Q: The target is STAS/SEC14 domain-containing protein; the binder is a nanobody, numbered straight along its chain. No laboratory affinity measurements stand behind what follows: structures and outcomes alike are computed.
Target: MNLNPPHNLPSNFKLEKVLETNIGIIYFYGNIVVVEAKEGTTVSHKSGFSTLLQGLAYLGTKPWVYIAHRVQSYSVKPTDYKYLNKVTTLKAMVVVAYSDIARSNAELESKFCKKPFAVFDDLTLAAIWGKQFIK
Starting binder: QVQLVEYGGGSVQAGGYLRLSCVASGSTSSILAMGWYRQAPGKERELVASINSSGFTYYADSVKGRFTISRDNAKNTVYLQMNSLKPEDTAVYYCAALSLTPDLKLYWGQGTQVTVSS

Predicted starting complex, target first:
């Protein structure tokens, strides 16, 4: 039952659950939720409600942080942030992206998100930043 | 608020079938997706199937080709047709609804027992 974390995060971020979904893989480091979508995926309400249902079923009423770890190219339909904005347990959004273009696109997405939102090029910094909103 | 009531659980022999239904009441116009979860003794609750308001369906690999989820919007009811049942399908089956009332929340039914004997 030992999960082998695929990320080089500090040891205080313990991988507790992995969900393989139609849009990609979701890693639960406690209440820090790292989402890695498949190459070329548009994450939208059509493709995402089943995944959101699964995530909320696992998290329950616990506060959590969503980290979009964009190791592969994918997009989010900006108008679908209206659904995430209504998730009261979601305390922050973070995008980790590794090109200037990907980070610029994330900055445009941030305008549709009403939660604290940050963009990084380092997953550890993203996790540390996000954790302040759930403690 | 959304209330969910499951019907149709019971005992069947392996190879048999059951049809579960979940009737939603309350703020049903705010439901964005519904699904069936199951929990066997000593195991984590797992998603079996879901259907959203646009008709998009999802199935766990363990039930693909055997189970079918469908929705009757006029009756605010979601069905799970379970065919070719196996002892491994034995669990308490819960209905869940993802609803925007006024926040986006997940609502649960009380569960219904499904027992498949070999």
């Amino acid at each position: 039952m030992n999960l082998n974390p695929p990320h080089n995060l500090p040891s205080n971020f313990k991988l507790e659950k992995v969900l393989e979904t139609n849009i990609g893989i979701i890693y639960f480091y406690g209440n820090i939720v790292v989402v890695e979508a498949k190459e070329g995926t548009t994450v939208s309400h059509k493709s995402g409600f089943s995944t959101l249902l699964q995530g909320l079923a696992y998290l329950g009423t616990k506060p959590w942080v969503y980290i979009a770890h964009r190791v592969q190219s994918y997009s989010v339909k900006p108008t679908d942030y209206k659904y995430l904005n209504k998730v009261t347990t979601l305390k922050a959004m973070v995008v980790v992206a590794y090109s200037d273009i990907a980070r610029s696109n994330a900055e445009l997405e941030s305008k549709f998100c009403k939660k604290p939102f940050a963009v990084f090029d380092d997953l550890t910094l993203a996790a540390i930043w996000g954790k302040q909103f759930i403690k | 608020q959304v209330q969910l009531v499951e019907y149709g659980g019971g005992s069947v022999q392996a190879g048999g079938y059951l049809r579960l239904s979940c009737v939603a009441s309350g703020s049903t116009s705010s439901i964005l997706a519904m699904g069936w979860y199951r929990q066997a003794p000593g195991k984590e609750r797992e998603l079996v199937a879901s259907i959203n308001s646009s008709g998009f369906t999802y199935y766990a690999d363990s039930v693909k080709g055997r189970f079918t989820i469908s929705r009757d919007n006029a009756k605010n009811t979601v069905y799970l047709q379970m065919n070719s049942l196996k002892p491994e399908d034995t669990a308490v089956y819960y209905c869940a609804a993802l609803s925007l009332t006024p926040d986006l929340k997940l609502y649960w039914g009380q569960g219904t027992q499904v027992t498949v004997s070999s």
Is it true, as my colleague thinks, that the G35T+Y58F variant binds the target more poorly than the working design?

A: Yes, your colleague is right: predicted binding is far weaker, and neither change is kept. Y58, in CDR2, rests against the target's S50, while G35, in CDR1, only grazes the target's L53. The variant gets no reliable placement, so its new contacts can't be read. Phenylalanine lacks tyrosine's hydroxyl, which may matter beside a polar serine, but the pair leaves the blame unassigned.

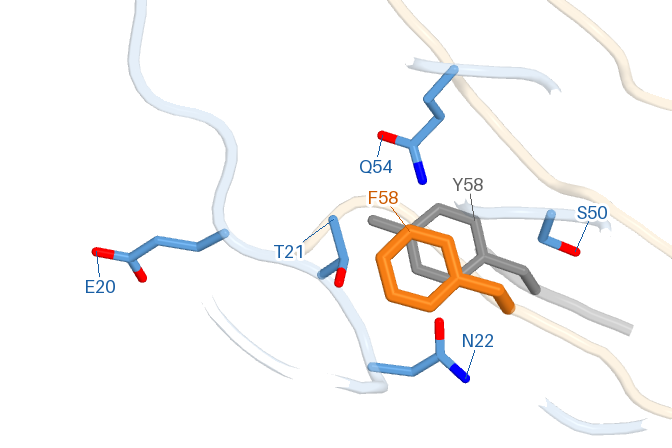
Close-up of Y58F, with the old side chain in gray, the new one in orange, and the target's E20, T21, N22, S50 and Q54 in blue. In every panel, a dashed line is a polar contact in that particular model; only those that persist from model to model count as bonds in the text.

Q: Say what N52S does to the interaction with the target.

A: Nothing notable; the predicted interaction holds, and the working design stays as it was. N52, in CDR2, lies against F49 on a target helix. The shorter serine makes no lasting contact there, while L104, in CDR3, picks up the target's L52. The asparagine's contact with F49 therefore seems to contribute little.

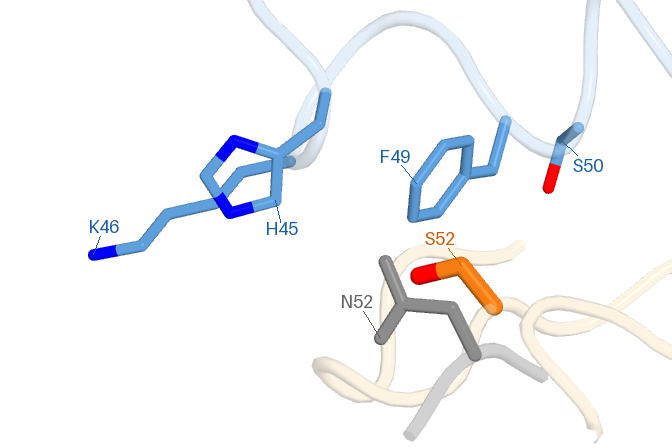
Close-up of N52S beside the target's H45, K46, F49 and S50.

Q: Statement: F56L would impair recognition of the target. True?

A: True, predicted recognition is impaired, clearly though not drastically, so the change is dropped. F56 sits in CDR2 and touches the target's N22 and K46 only lightly. Leucine is also greasy but has no aromatic ring, and losing that flat surface may be the cost. The model does not settle on a pose for the variant, so this stays an inference.

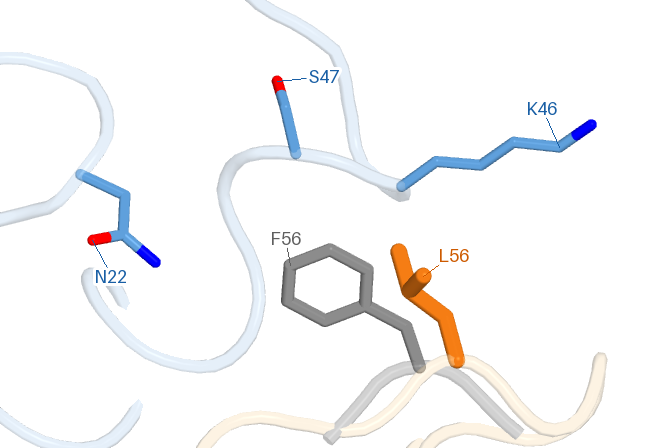
Close-up of F56L with the target's N22, K46 and S47.

Q: Rate Y58K as positive, negative, or null for affinity.

A: Negative, most likely, and by a large margin in the predictions; Y58 remains. The tyrosine's contact with the target's S50 is replaced by nothing that can be read with confidence. Lysine brings a positive charge into a region that includes the target's K46, and like charges repel. The target's E20 is also close, though, so that explanation is tentative.

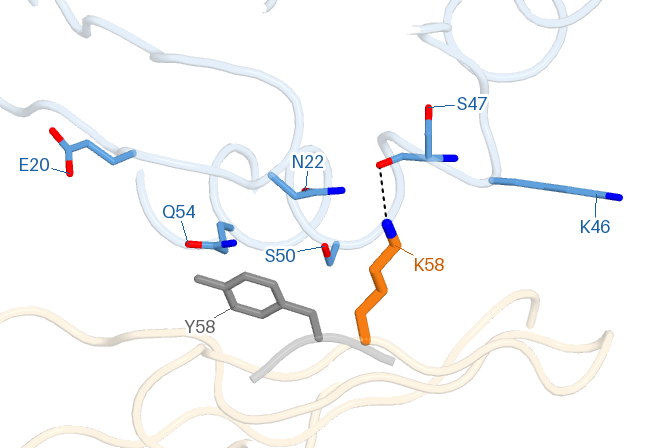
Close-up of Y58K with the target's E20, N22, K46, S47, S50 and Q54.

Q: Is L106F a neutral change as far as binding goes?

A: No, it's detrimental: the predicted loss is large, and L106 is retained. This CDR3 leucine nestles against L53, L56 and A57 on a target helix, a greasy contact between greasy side chains. Phenylalanine is greasy too, so its extra bulk is the likelier problem. No dependable pose shows where the ring would go.

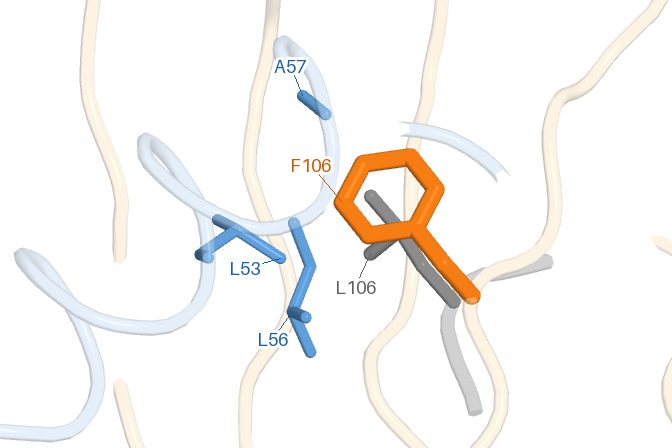
Close-up of L106F with the target's L53, L56 and A57.

Q: After L104F+L106T, does the binder bind the target more or less avidly?

A: Far less avidly, the predictions say, so neither change is adopted. Both residues are in CDR3. L104 lies against the target's Y83, K86 and V87, and its backbone hydrogen-bonds with the backbone of K86; L106 covers L53, L56 and A57. Threonine is smaller and more polar than leucine, a poor match for that second patch. Still, the two changes arrive together, and the variant's own pose is too uncertain to divide the loss.

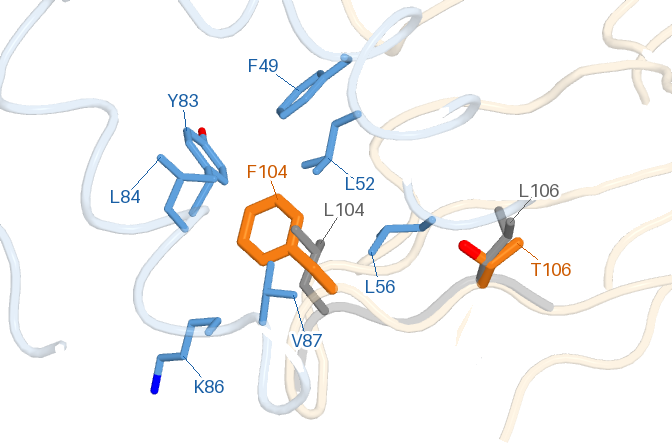
L104F+L106T laid onto the earlier design's pose, with the target's F49, L52, L56, Y83, L84, K86 and V87.

Q: Is it true, as my colleague thinks, that the S54D variant binds the target more poorly than the working design?

A: No, it is predicted to bind more strongly, and D54 joins the working design. S54, in CDR2, has no lasting contact with the target. Aspartate reaches K46 on the target helix, if only lightly, and opposite charges attract, which probably helps. The gain comes even though the hydrogen bond between the binder's S50 and the target's S50 disappears from the model.

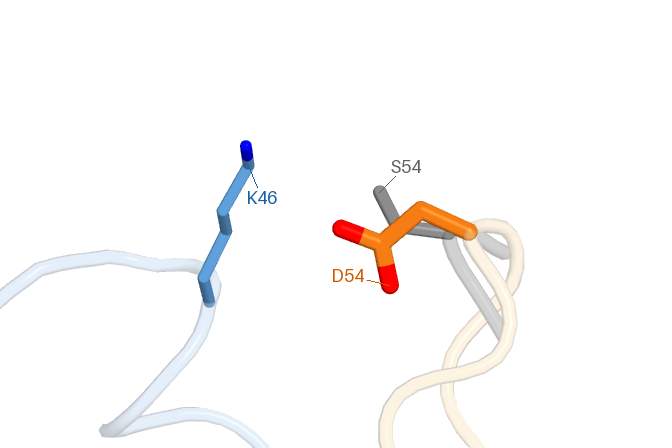
Close-up of S54D with the target's K46.

Q: Say what A33R+N52A does to the interaction with the target.

A: It loosens the interaction severely, by prediction, and the working design is unchanged. A33, in CDR1, brushes the target's F49 and L53. N52, in CDR2, now hydrogen-bonds to the backbone of the target's K46 and also touches F49. Arginine would put a long, charged chain where a small one meets greasy residues, a plausible source of trouble. Alanine also gives up the asparagine's hydrogen bond, and nothing here separates the two effects.

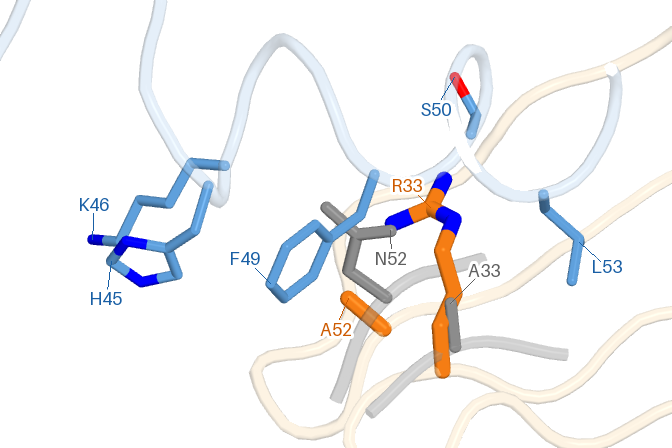
Close-up of A33R+N52A with the target's H45, K46, F49, S50 and L53.

Q: Statement: Y58R+L106F would impair recognition of the target. True?

A: True, recognition is predicted to be badly impaired, and both original residues stay. Y58 now lies against the target's N22 and S50, and L106 still covers L53, L56 and A57. L106F alone was already predicted to cost a great deal, so it may account for the result by itself. How much arginine adds at position 58 can't be told from this pair.

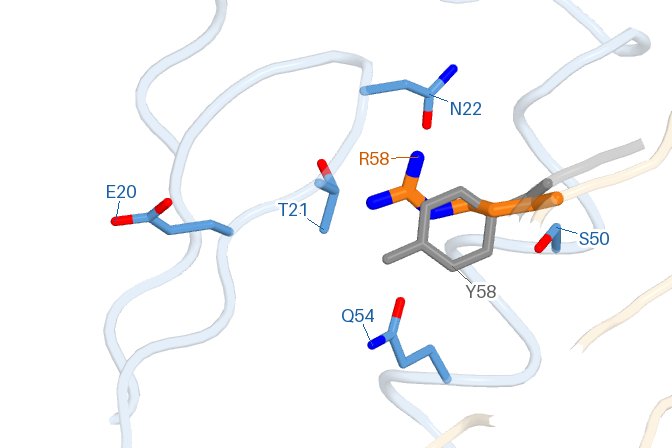
Close-up of Y58R with the target's E20, T21, N22, S50 and Q54.

Q: Rate S50G+D103L as positive, negative, or null for affinity.

A: Negative, most likely: a plain predicted loss, so the pair is rejected. In CDR2, the binder's S50 lightly touches the target's S50 and L53; glycine only grazes F49. In CDR3, leucine keeps aspartate's contact with the target's T88. Around them, L47 gains the target's S50 and L53, and D54 hydrogen-bonds to H45. Against that, L32 and L98 both come away from F49, and N52 loses its hydrogen bond to the backbone of K46. Weaker cover over F49 may explain the drop, but not which change causes it.

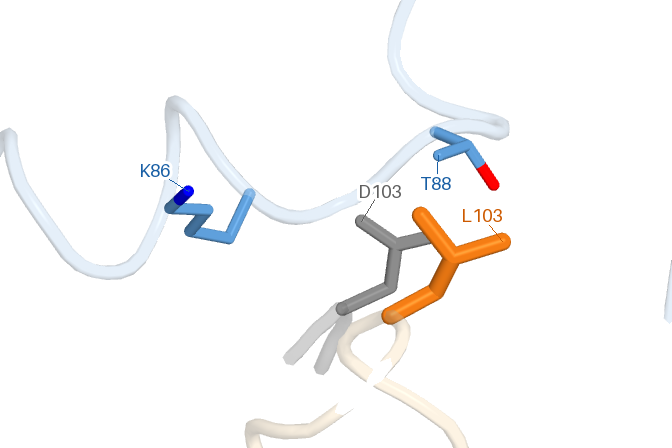
Close-up of D103L with the target's K86 and T88.

Q: Is F56M+L98F a neutral change as far as binding goes?

A: No, it's detrimental, with a large predicted loss, and neither change goes forward. F56, in CDR2, rests against the target's S47, and L98, in CDR3, against F49. Methionine removes a ring from one place while phenylalanine adds one at the other. The added bulk at 98 may fit badly against the helix, but the variant has no trustworthy pose and the two changes can't be disentangled.

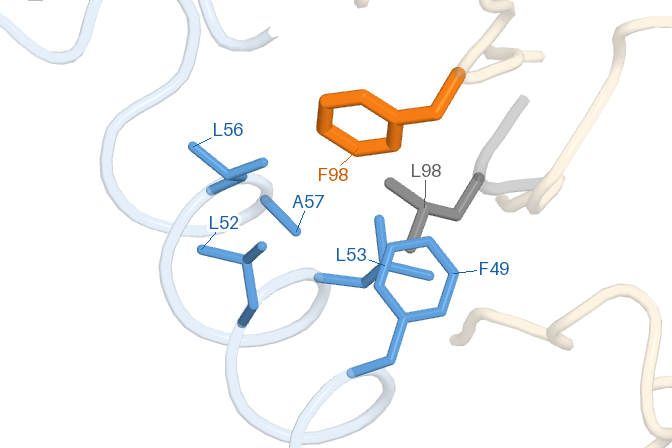
Close-up of L98F with the target's F49, L52, L53, L56 and A57.

Q: After L104F, does the binder bind the target more or less avidly?

A: Much less avidly, it seems from the predictions, so L104 stays. Here the change stands alone, which shows that phenylalanine at 104 is enough to cause a large predicted loss without any partner. Leucine contacts the target's K86 and V87 and shares a backbone hydrogen bond with K86. A bulky, rigid ring probably can't take its place comfortably, although no clear pose confirms that.

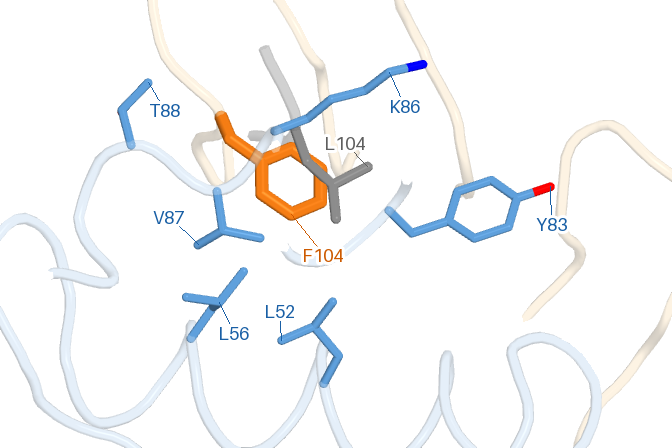
Close-up of L104F with the target's L52, L56, Y83, K86, V87 and T88.

Q: Is it true, as my colleague thinks, that the N52S+L104I variant binds the target more poorly than the working design?

A: No, stronger binding is predicted, and both changes are carried forward. I104 keeps the backbone hydrogen bond with the target's K86 and touches L52, Y83, K86 and V87, a broader greasy contact than leucine had. S52 trades asparagine's hydrogen bond to the backbone of K46 for light touches on K46 and the target's S50. D54 now sits firmly against K46, and the serine-to-serine hydrogen bond at the binder's S50 returns. There are losses too: Y37 gives up its hydrogen bond to the backbone of L53, and L32 leaves Y83. N52S alone was neutral in the starting design, which hints at isoleucine's importance without proving it.

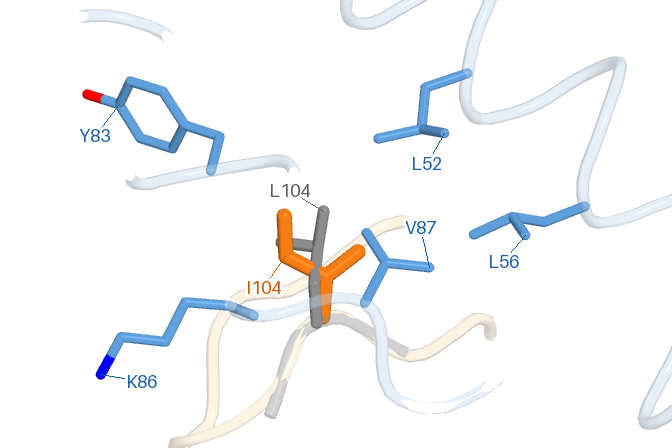
Close-up of L104I with the target's L52, L56, Y83, K86 and V87.

Q: Say what K105T does to the interaction with the target.

A: Nothing notable; the predicted interaction holds, and K105 is left in place. Although it belongs to CDR3, this residue has no lasting contact with the target, as lysine or as threonine. That would explain the tolerance. Its neighbor I104 loses touch with the target's L52, with no visible penalty.

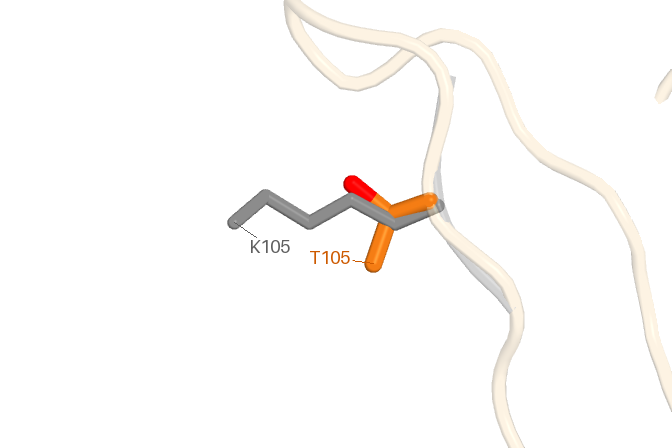
Close-up of K105T, with no target residue close enough to be drawn.

Q: Statement: L98Y+P102W would impair recognition of the target. True?

A: True, and the predicted impairment is large; the working design keeps L98 and P102. L98 now touches the target's F49, L52 and L53, while P102, also in CDR3, merely grazes K86. Tyrosine brings both bulk and a hydroxyl to a greasy patch, which may suit it poorly. Tryptophan is a big change as well, and without a clear pose the damage can't be apportioned.

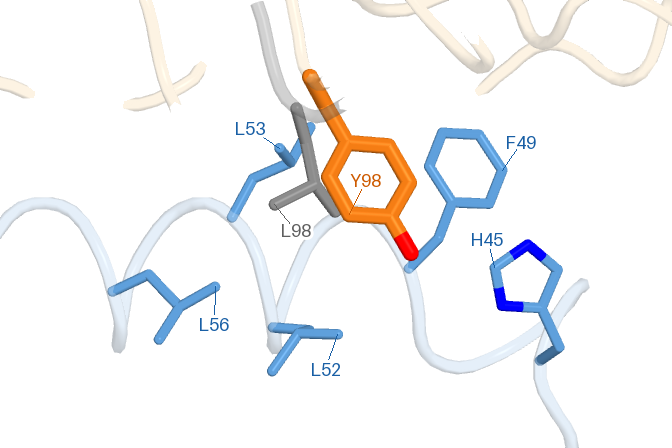
Close-up of L98Y with the target's H45, F49, L52, L53 and L56.

Q: Rate S29F+Y58E as positive, negative, or null for affinity.

A: Positive, most likely, and both changes enter the working design. Y58 had been hydrogen-bonding to the backbone of the target's E20. E58 instead hydrogen-bonds to the backbone of N22 and to the target's S50 and Q54, while resting against N22. That richer polar contact is a likely reason for the predicted gain. Position 29, in CDR1, has no lasting contact before or after, though a contribution from F29 isn't excluded. The gain comes despite L100 leaving K86 and I104 leaving L52.

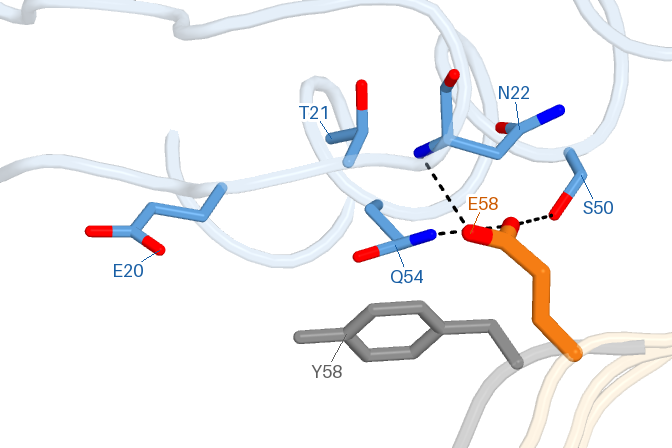
Close-up of Y58E with the target's E20, T21, N22, S50 and Q54.

Q: Is L98M+I104T a neutral change as far as binding goes?

A: No, it's detrimental: the predicted loss is large, and neither change is kept. The contacts don't readily explain it. M98 holds the target's F49, L52 and L53 and adds L56. T104 retains the backbone hydrogen bond with K86 and gains one to the backbone of Y83, though it no longer lies against Y83's side chain. L100 and P102 even gain contacts. Threonine's smaller greasy surface may be part of the answer, but that is only a guess.

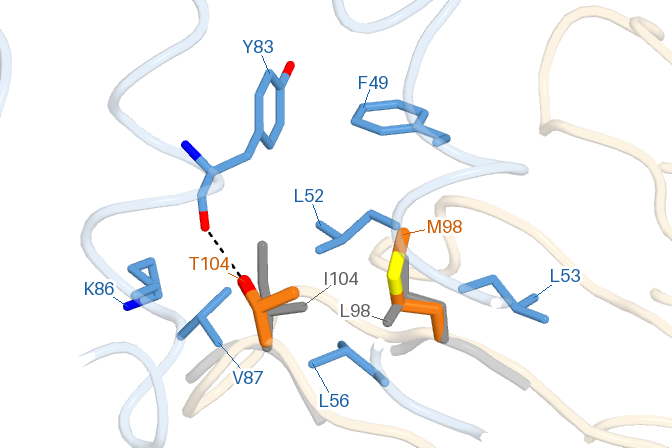
Close-up of L98M+I104T with the target's F49, L52, L53, L56, Y83, K86 and V87.

Q: Which design is the overall best?

A: The one carrying S29F, N52S, S54D, Y58E and L104I, predicted to bind far more strongly than the starting binder.
Best design: QVQLVEYGGGSVQAGGYLRLSCVASGSTFSILAMGWYRQAPGKERELVASISSDGFTEYADSVKGRFTISRDNAKNTVYLQMNSLKPEDTAVYYCAALSLTPDIKLYWGQGTQVTVSS

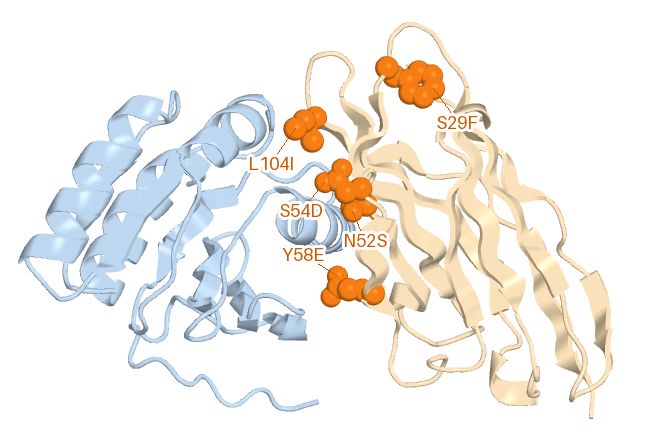
The whole final complex, target in pale blue and binder in pale orange, with the side chains that differ from the start as orange spheres.

Q: What does this target want from a binder?

A: The predictions favor a greasy CDR3 core with polar and acidic groups at its edge. L98 and L106 cover the helix residues F49, L52, L53, L56 and A57, while I104 meets Y83, K86 and V87. These positions call for branched, greasy side chains of moderate size. Phenylalanine fails alone at 104 and 106; at 98, every replacement fails, but always alongside another change.

In CDR2, position 54 favors an acid facing K46. Position 58 appears to favor glutamate, which can hydrogen-bond around N22, S50 and Q54; lysine there is best avoided, while arginine and phenylalanine fail only in pairs. Position 56 seems to prefer its aromatic ring. Serine is tolerated at 52, as is threonine at 105.

A33 probably needs to stay small. The framework contacts of Y37, L47 and W108, and E44's salt bridge with the target's K17, persist in the best design and were never altered, so keeping them is sensible but untested.